Reading the interface between a minibinder and shikimate kinase

A methionine sits at the heart of this site on shikimate kinase from a Marinimicrobia bacterium, offering both a greasy side chain and a backbone open to hydrogen bonding. Facing it is a helical minibinder of 68 residues. All structures and binding outcomes here come from computation, and none has been measured.

Target: MYSKILKMLIDENIFLIGMMNSGKTTVGKILSKKIKLDFIDTDRQIEEIMSISISDIFDIFGERRFREMESSFFVEKSKEKGIVFSTGGGIILNDLNVNSLKNNGITILLETSIEQLIERIKINNKPLLRNSSNFKKDLSKLWKERKELYYNNADIIINNDNLSPTRTVEEIIKVLNENHKLKY

Starting binder: MGFEALEKKLRFIFKFAGDPDVEIYIERIRNAKNEEEQFDILWEVYQKLGLKISREDLRKYFDNLMRR

Here is the predicted structure of the unmutated complex.
């Protein structure tokens, strides 16, 4: 499938940012395997440490405390090298995280249209999303609040509308190779 | 090596719970006679802090943590 002799090396981290359901985890897993880096999903790591779900963390501690947990984990972990991170959708809300993105690797925005995000959420989520007009409004509001932070903090922007995860990874590798990040 | 992983986990949890008693629980885990007693102390912490998880599910996380 993919060449086993992908002779590209990267000495840094790769951070995937973007809205929930933009494909960060799926794309990140495929990418990490192809370029032979480790893979971390920040939300799953916090759940593993706490041994409770993100939803329960929000209920018990509140969003502000979750964001503090997120920064505590991410800032420290990002000091390591050779990792592809799938970050939480709100990673760019805290300046400590943003500084870590800038100092410790290459940040890639997976840009997905609201319509594609809604479609992916309907496929992957519970029937609670049947009230799609309210959900679309909420998602659009969230995007409006975050989009400048995403664009301002991305080194690379990959629009993955109508792209498979595999094709998205191919585009990422192409752009990284053009910037000489994957060559020895 | 299990103790170090449990200590790290407890320090992370208590840091954000705002509870000053973490050193008491660390000392109790350090002095525990076996892993079963360590698990019982961890379970007591989760009940004290109101962390929603079944004892069975917490045991699964604990067993995985201690195997590393």
């Amino acid at each position: 499938m993919y060449s086993k002799i992908l002779k590209m090396l990267i000495d840094e981290n790769i951070f995937l940012i973007g809205m929930m359901n933009s494909g960060k985890t799926t794309v990140g897993k495929i990418l990490s395997k192809k370029i032979k880096l480790d893979f971390i999903d920040t939300d799953r790591q916090i759940e593993e440490i706490m041994s409770i779900s993100i939803s329960d963390i929000f209920d018990i501690f509140g969003e502000r405390r979750f964001r503090e947990m997120e920064s505590s984990f991410f800032v420290e972990k990002s000091k390591e090298k050779g990792i592809v991170f799938s970050t939480g959708g709100g990673i760019i809300l805290n300046d400590l995280n943003v500084n870590s993105l800038k100092n410790n690797g290459i940040t890639i925005l997976l840009e997905t249209s609201i319509e594609q995000l809604i479609e992916r959420i309907k496929i992957n989520n519970k029937p609670l999303l049947r009230n799609s007009s309210n959900f679309k409004k909420d998602l659009s509001k969230l995007w409006k609040e975050r989009k400048e932070l995403y664009y301002n903090n991305a080194d690379i922007i990959i629009n993955n509308d109508n792209l498979s995860p595999t094709r998205t990874v191919e585009e990422i590798i192409k752009v990284l190779n053009e910037n000489h990040k994957l060559k020895y | 090596m299990g103790f170090e992983a449990l200590e790290k986990k407890l320090r992370f949890i208590f840091k954000f719970a705002g509870d000053p008693d973490v050193e008491i629980y660390i000392e109790r885990i350090r002095n525990a006679k076996n892993e079963e007693e360590q698990f019982d102390i961890l379970w007591e912490v989760y009940q004290k802090l109101g962390l929603k998880i079944s004892r069975e599910d917490l045991r699964k996380y604990f067993d995985n943590l201690m195997r590393r």

That methionine is the target's Met50. The binder's first helix lays Phe12, Ile13 and Phe16 across the patch formed by Met50 and Met69, while its Lys9 and Tyr46 hydrogen-bond nearby. Each round makes its swaps in the incumbent, the best binder so far.

With tyrosine 46 to phenylalanine, does the binder become less sticky toward the target? Prediction: yes, far less. In the binder's third helix, Tyr46 hydrogen-bonds to the backbone of target Met50 and rests against Ser51. Phenylalanine lacks the hydroxyl, and no reliable binding pose emerges, so this starting design may depend on that bond.

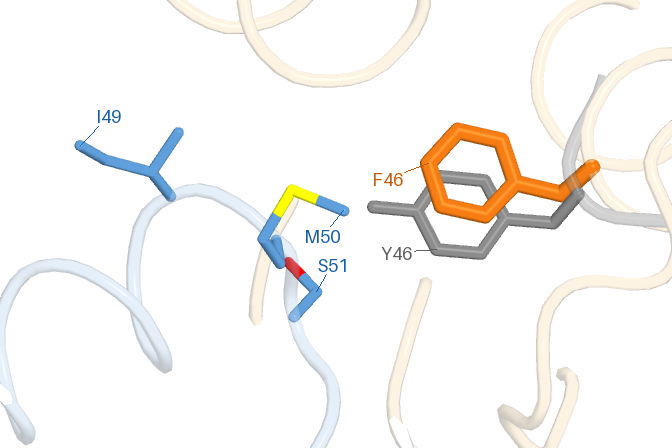
Tyrosine 46 to phenylalanine near target Ile49, Met50 and Ser51, with the old side chain gray, the new one orange and target residues blue. In every panel, a dashed line is a polar contact in that particular model; the description keeps to bonds found in a majority of the models.

If we introduce lysine 52 to proline, does binding go down? Prediction: no, it goes up. The loop lysine only grazes target Ile52, Asp56 and Ile60, whereas proline settles against them. Its compact ring probably suits this largely nonpolar surface and may stiffen the loop. This variant becomes the incumbent.

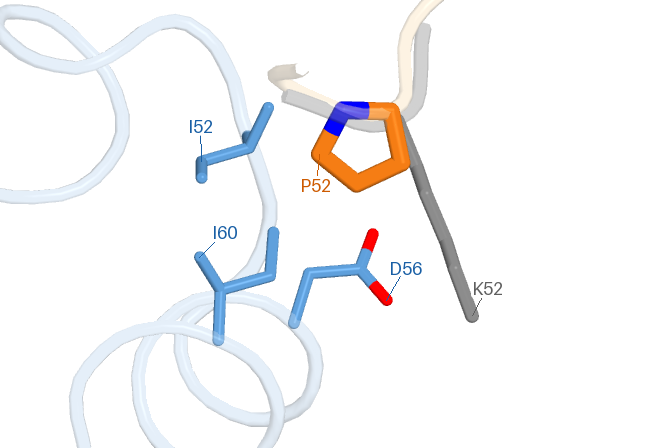
Lysine 52 to proline beside target Ile52, Asp56 and Ile60.

True or false: phenylalanine 16 to histidine, glycine 18 to arginine and arginine 59 to glutamine together would outperform the incumbent. Prediction: false, they would underperform badly. Binder Phe16 lies against target Arg65, Glu68, Met69 and Ser72, while the other two positions have no lasting contact. The variant finds no dependable pose, and the contacts cannot say which swap is responsible.

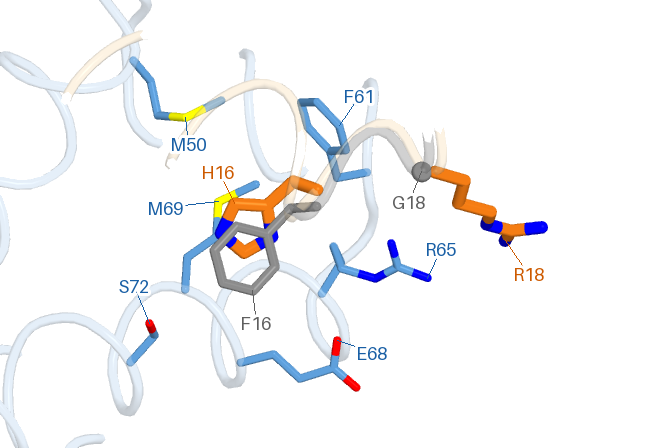
Phenylalanine 16 to histidine and glycine 18 to arginine near target Arg65, Glu68 and Met69.

Does a variant with phenylalanine 12 to glutamate, tyrosine 46 to glutamine and tyrosine 61 to glutamine outperform the incumbent? Prediction: no, it falls far short, with no convincing pose. Binder Phe12 nestles among target Ile49, Met50, Met69 and Phe73, where a charge is probably costly. The tyrosine rings against target Ser51 also go, so the blame cannot be divided.

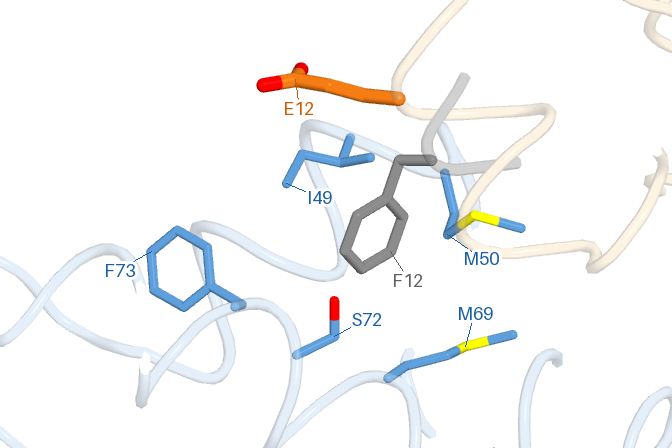
Phenylalanine 12 to glutamate near target Ile49, Met50, Met69 and Phe73.

Is a variant with phenylalanine 12 to histidine, tyrosine 46 to arginine and asparagine 64 to glutamine a poorer binder? Prediction: yes, much poorer, and its placement is uncertain. Binder Asn64 merely brushes target Glu48. Likelier causes are a polar ring facing the methionines and the loss of the Tyr46 hydroxyl.

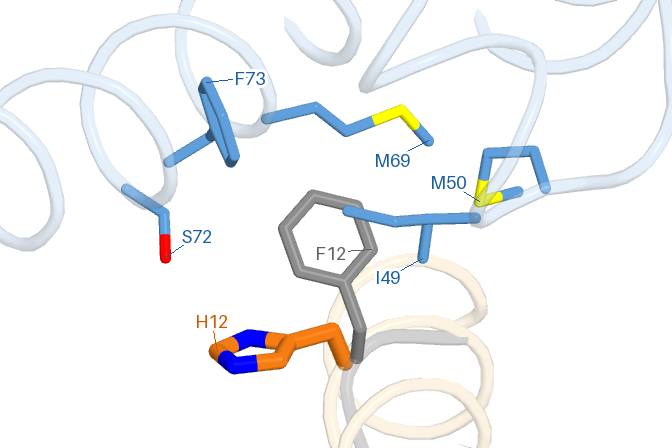
Phenylalanine 12 to histidine near target Ile49, Met50, Met69 and Phe73.

With phenylalanine 14 to leucine, phenylalanine 16 to histidine and tyrosine 61 to histidine, does the binder become less sticky? Prediction: no, stickier. Binder His16 keeps the backbone hydrogen bond to target Arg65 and still lies on Glu68 and Met69. In the fourth helix, His61 gives up packing on target Glu48 but hydrogen-bonds to Ser51. Binder Leu14 stays off the interface, and Lys15 loses its bond to target Ser72. Histidine may suit these polar edges, though no swap is isolated. All three carry forward.

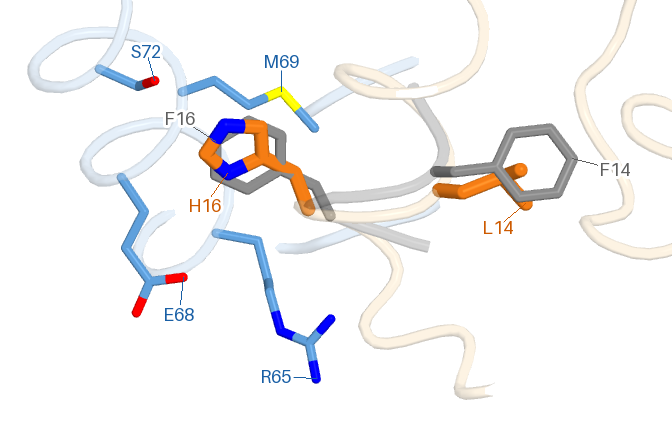
Phenylalanine 16 to histidine and phenylalanine 14 to leucine, with target Arg65, Glu68, Met69 and Ser72.

If we introduce tyrosine 46 to arginine, leucine 49 to isoleucine and leucine 58 to tyrosine, does binding go down? Prediction: yes, it drops. The binder's new Ile49 meets target Phe61 and its Tyr58 meets Ser51, but Arg46 holds no steady contact. The added packing apparently fails to replace what Tyr46 supplied.

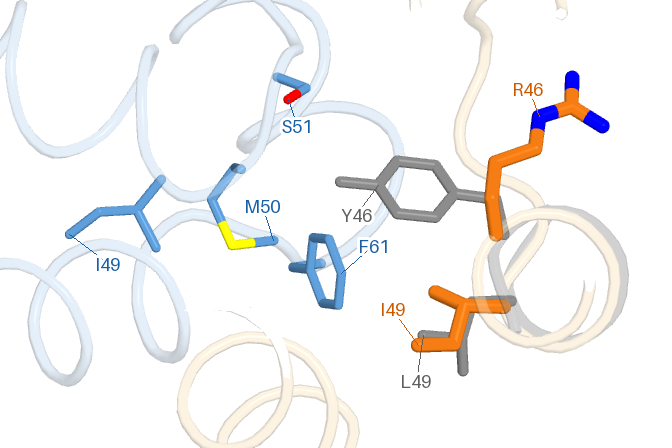
Tyrosine 46 to arginine and leucine 49 to isoleucine, with target Met50, Ser51 and Phe61.

True or false: tyrosine 46 to valine, leucine 51 to aspartate and proline 52 to isoleucine would outperform the incumbent. Prediction: false, they would do far worse, leaving no credible pose. Binder Leu51 leans on target Phe61, a poor partner for a carboxylate. Losing the tyrosine and proline rings may add to the damage.

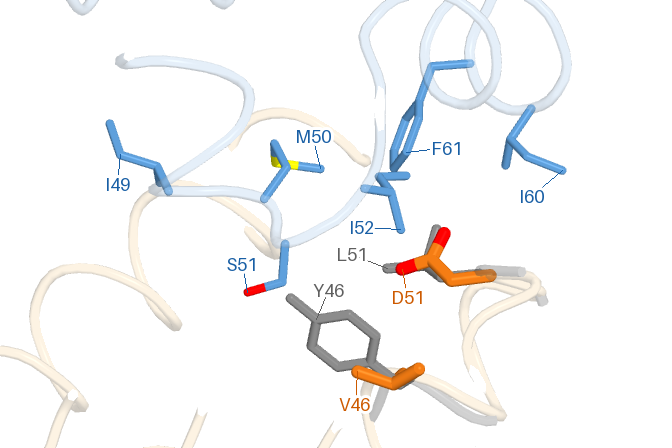
Leucine 51 to aspartate and tyrosine 46 to valine near target Met50, Ser51, Ile52, Ile60 and Phe61.

Does the alanine 17 to valine variant outperform the incumbent? Prediction: no, it underperforms. Ala17, ending the binder's first helix, skims target Phe61 and Arg65, and valine presses on Phe61. More contact need not help: the branched side chain may crowd the interface or strain the helix.

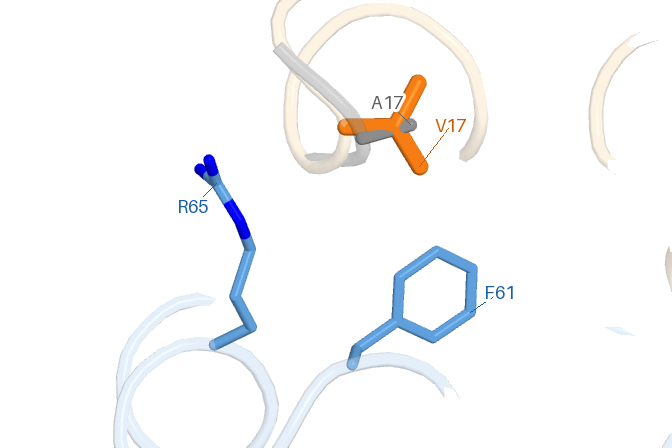
Alanine 17 to valine beside target Phe61 and Arg65.

Is a variant with lysine 15 to arginine, glycine 18 to arginine and histidine 61 to arginine a poorer binder? Prediction: no, a better one. Where the loop glycine hardly reached the target, Arg18 forms a salt bridge with Glu68 and lies along Arg65 despite their like charges. Binder Arg61 packs against target Ser51 without the earlier hydrogen bond, Arg15 has no stable contact, and Leu51 gains contact with target Ile52. The salt bridge is a plausible but unproven cause. This is the new incumbent, and it now includes two of the swaps from round three, so their setting evidently matters.

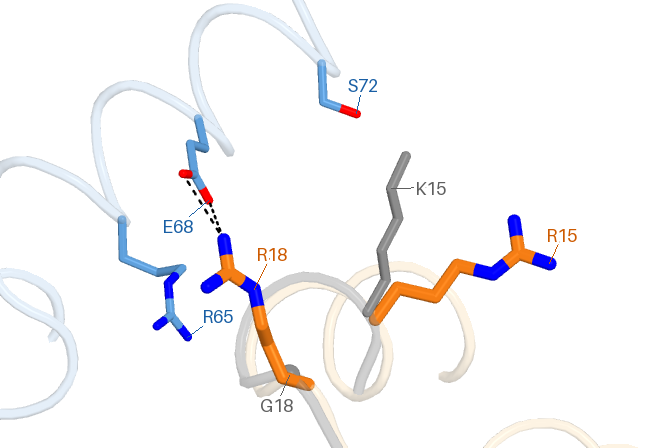
Glycine 18 to arginine and lysine 15 to arginine, with target Arg65, Glu68 and Ser72.

With tyrosine 46 to phenylalanine, arginine 55 to lysine and arginine 61 to lysine, does the binder become less sticky? Prediction: no, about equally sticky, so the incumbent stays. Binder Phe46 and Lys61 both rest on target Ser51, and position 55 remains out of contact. The bond to target Met50 disappears without the collapse seen in round one, perhaps because contacts gained since then hold the pose.

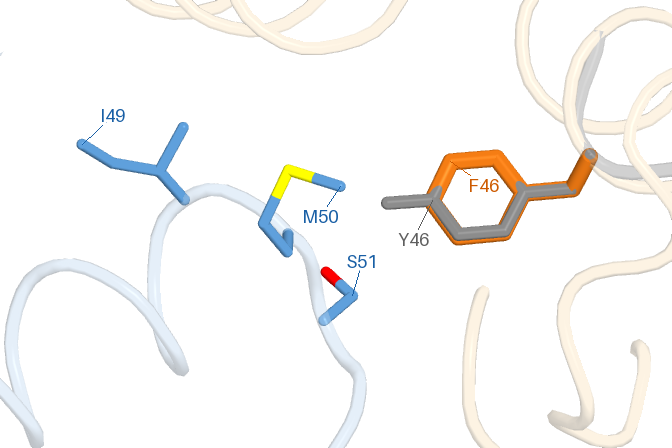
Tyrosine 46 to phenylalanine beside target Ile49, Met50 and Ser51.

If we introduce glutamate 7 to lysine, tyrosine 46 to phenylalanine and arginine 61 to lysine, does binding go down? Prediction: no, it holds roughly steady, and nothing is adopted. Binder position 7 stays clear of the target with either charge. Again the ring at 46 keeps its place on target Ser51, which seems to be enough here.

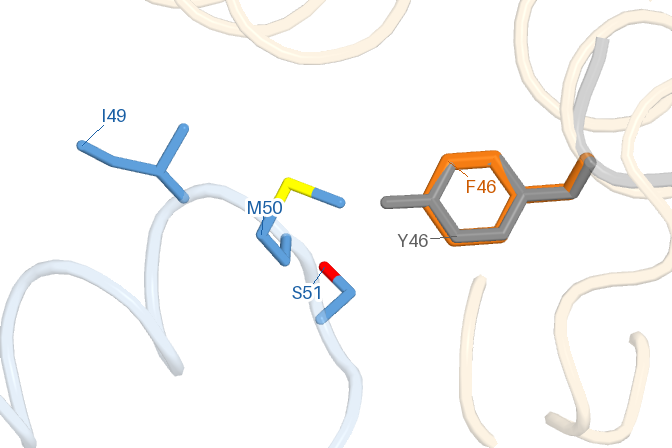
Tyrosine 46 to phenylalanine, with target Ile49, Met50 and Ser51.

True or false: alanine 17 to valine would outperform the present incumbent. Prediction: false, it would underperform. Valine again meets target Phe61, and this time binder Leu51 loses contact with target Ile60, which fits the idea of crowding.

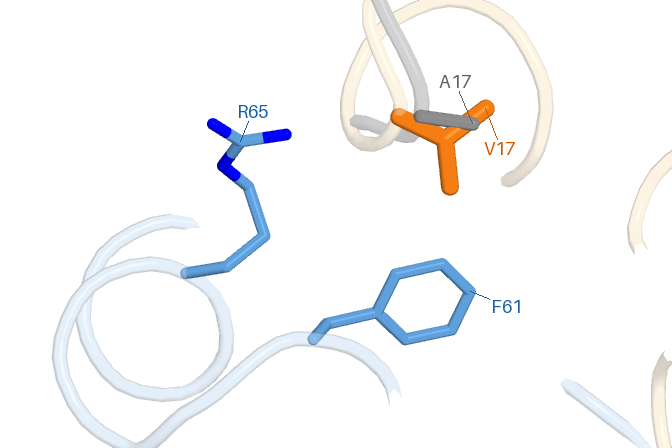
Alanine 17 to valine, with target Phe61 and Arg65.

Does a variant with phenylalanine 12 to leucine, isoleucine 13 to methionine and arginine 61 to glutamate outperform the incumbent? Prediction: no, it does far worse, with no trustworthy pose. Binder Phe12 and Ile13 both cover target Met50, and their replacements stay greasy, so shape may matter. Alternatively, the new glutamate may be repelled by target Glu48.

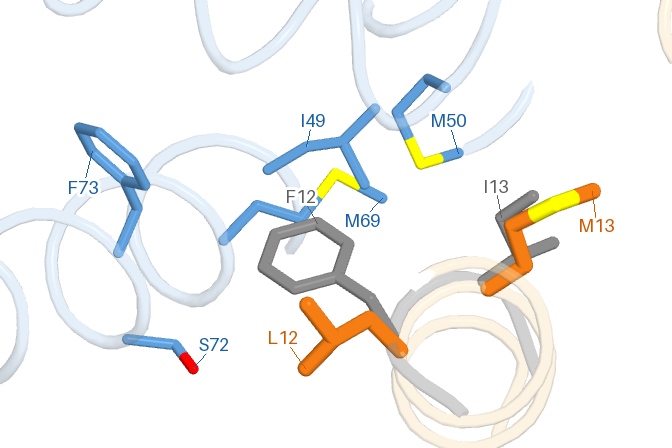
Phenylalanine 12 to leucine and isoleucine 13 to methionine near target Ile49, Met50 and Met69.

Is the arginine 61 to lysine variant a poorer binder? Prediction: no, an equivalent one, and arginine stays. Either long, positive side chain lies against target Ser51. This also suggests that lysine was not masking a penalty from Phe46 in rounds eleven and twelve.

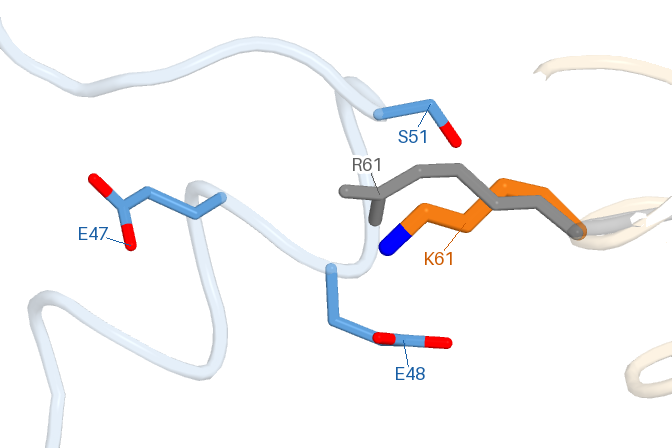
Arginine 61 to lysine beside target Glu47, Glu48 and Ser51.

With lysine 9 to leucine, arginine 18 to aspartate and proline 52 to phenylalanine, does the binder become less sticky? Prediction: yes, far less, and no firm pose is found. Binder Lys9 hydrogen-bonds to target Ser51 and the backbones of Glu48 and Ile49, which leucine's side chain cannot do. Aspartate would face target Glu68 with a like charge, and phenylalanine may overfill the proline's niche. Any could contribute.

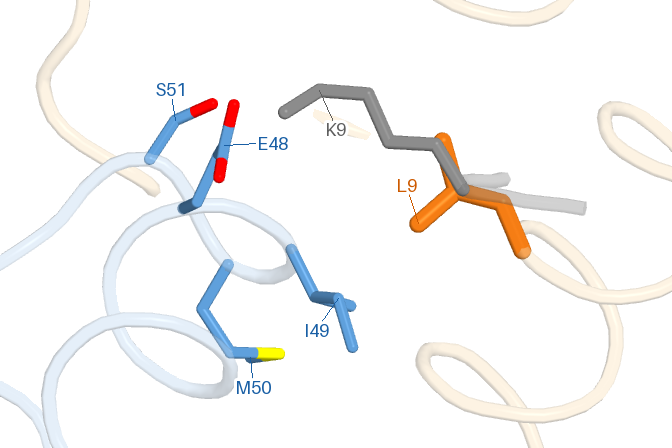
Lysine 9 to leucine near target Glu48, Ile49, Met50 and Ser51.

If we introduce lysine 9 to isoleucine, does binding go down? Prediction: yes, it drops steeply. Isoleucine packs against target Ile49, but the lysine's hydrogen bonds vanish, and binder Ile53 slips off target Ser51. The lysine's amine probably caps the exposed carbonyls at the end of the target's helix, a job a hydrocarbon cannot do.

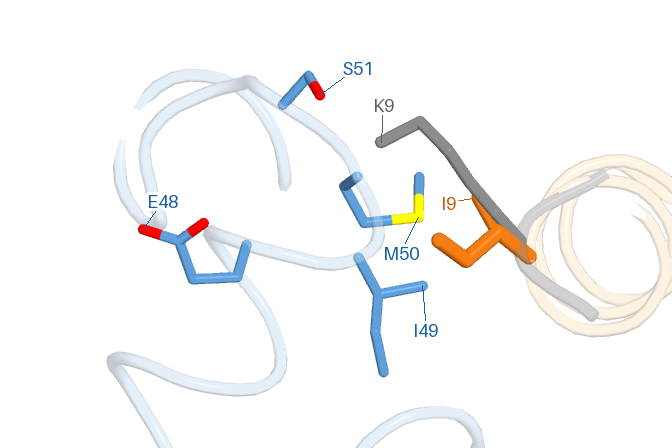
Lysine 9 to isoleucine beside target Glu48, Ile49, Met50 and Ser51.

The overall best is the round ten design, predicted to bind far better than the start, with a confidently modelled interface. It carries Leu14, Arg15, His16, Arg18, Pro52 and Arg61.

Final binder: MGFEALEKKLRFILRHARDPDVEIYIERIRNAKNEEEQFDILWEVYQKLGLPISREDLRKRFDNLMRR

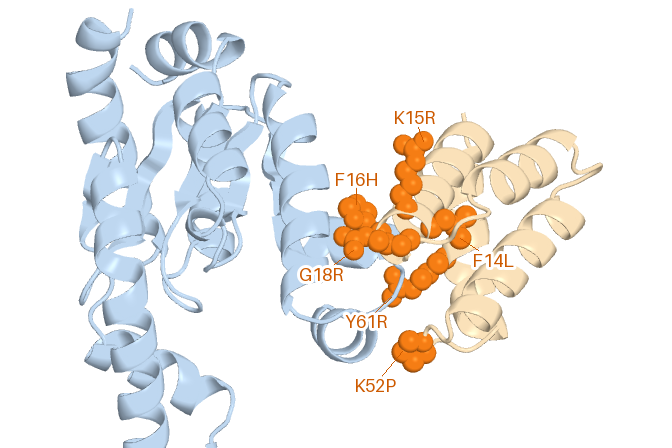
The final complex, with the target pale blue, the binder pale orange and side chains that differ from the start as orange spheres.

What does this target want? The predictions favor a lysine at binder position 9, bonding to target Glu48, Ile49 and Ser51, and hydrophobic cover for target Met50 and Met69, supplied by binder Phe12 and Ile13, although those two were only changed alongside other swaps. They favor proline at binder 52, with Leu51 beside it, against the target's Ile52, Ile60 and Phe61 patch. Binder position 46 does best with an aromatic ring, and tyrosine is the safer choice across backgrounds.

At the polar rim, the favored design sets binder His16 and Arg18 by target Glu68, and either arginine or lysine serves at binder 61. The predictions argue against a greasy residue at binder 9 or valine at 17 and, less directly, against polar residues at 12 and acidic ones at 18, 51 or 61.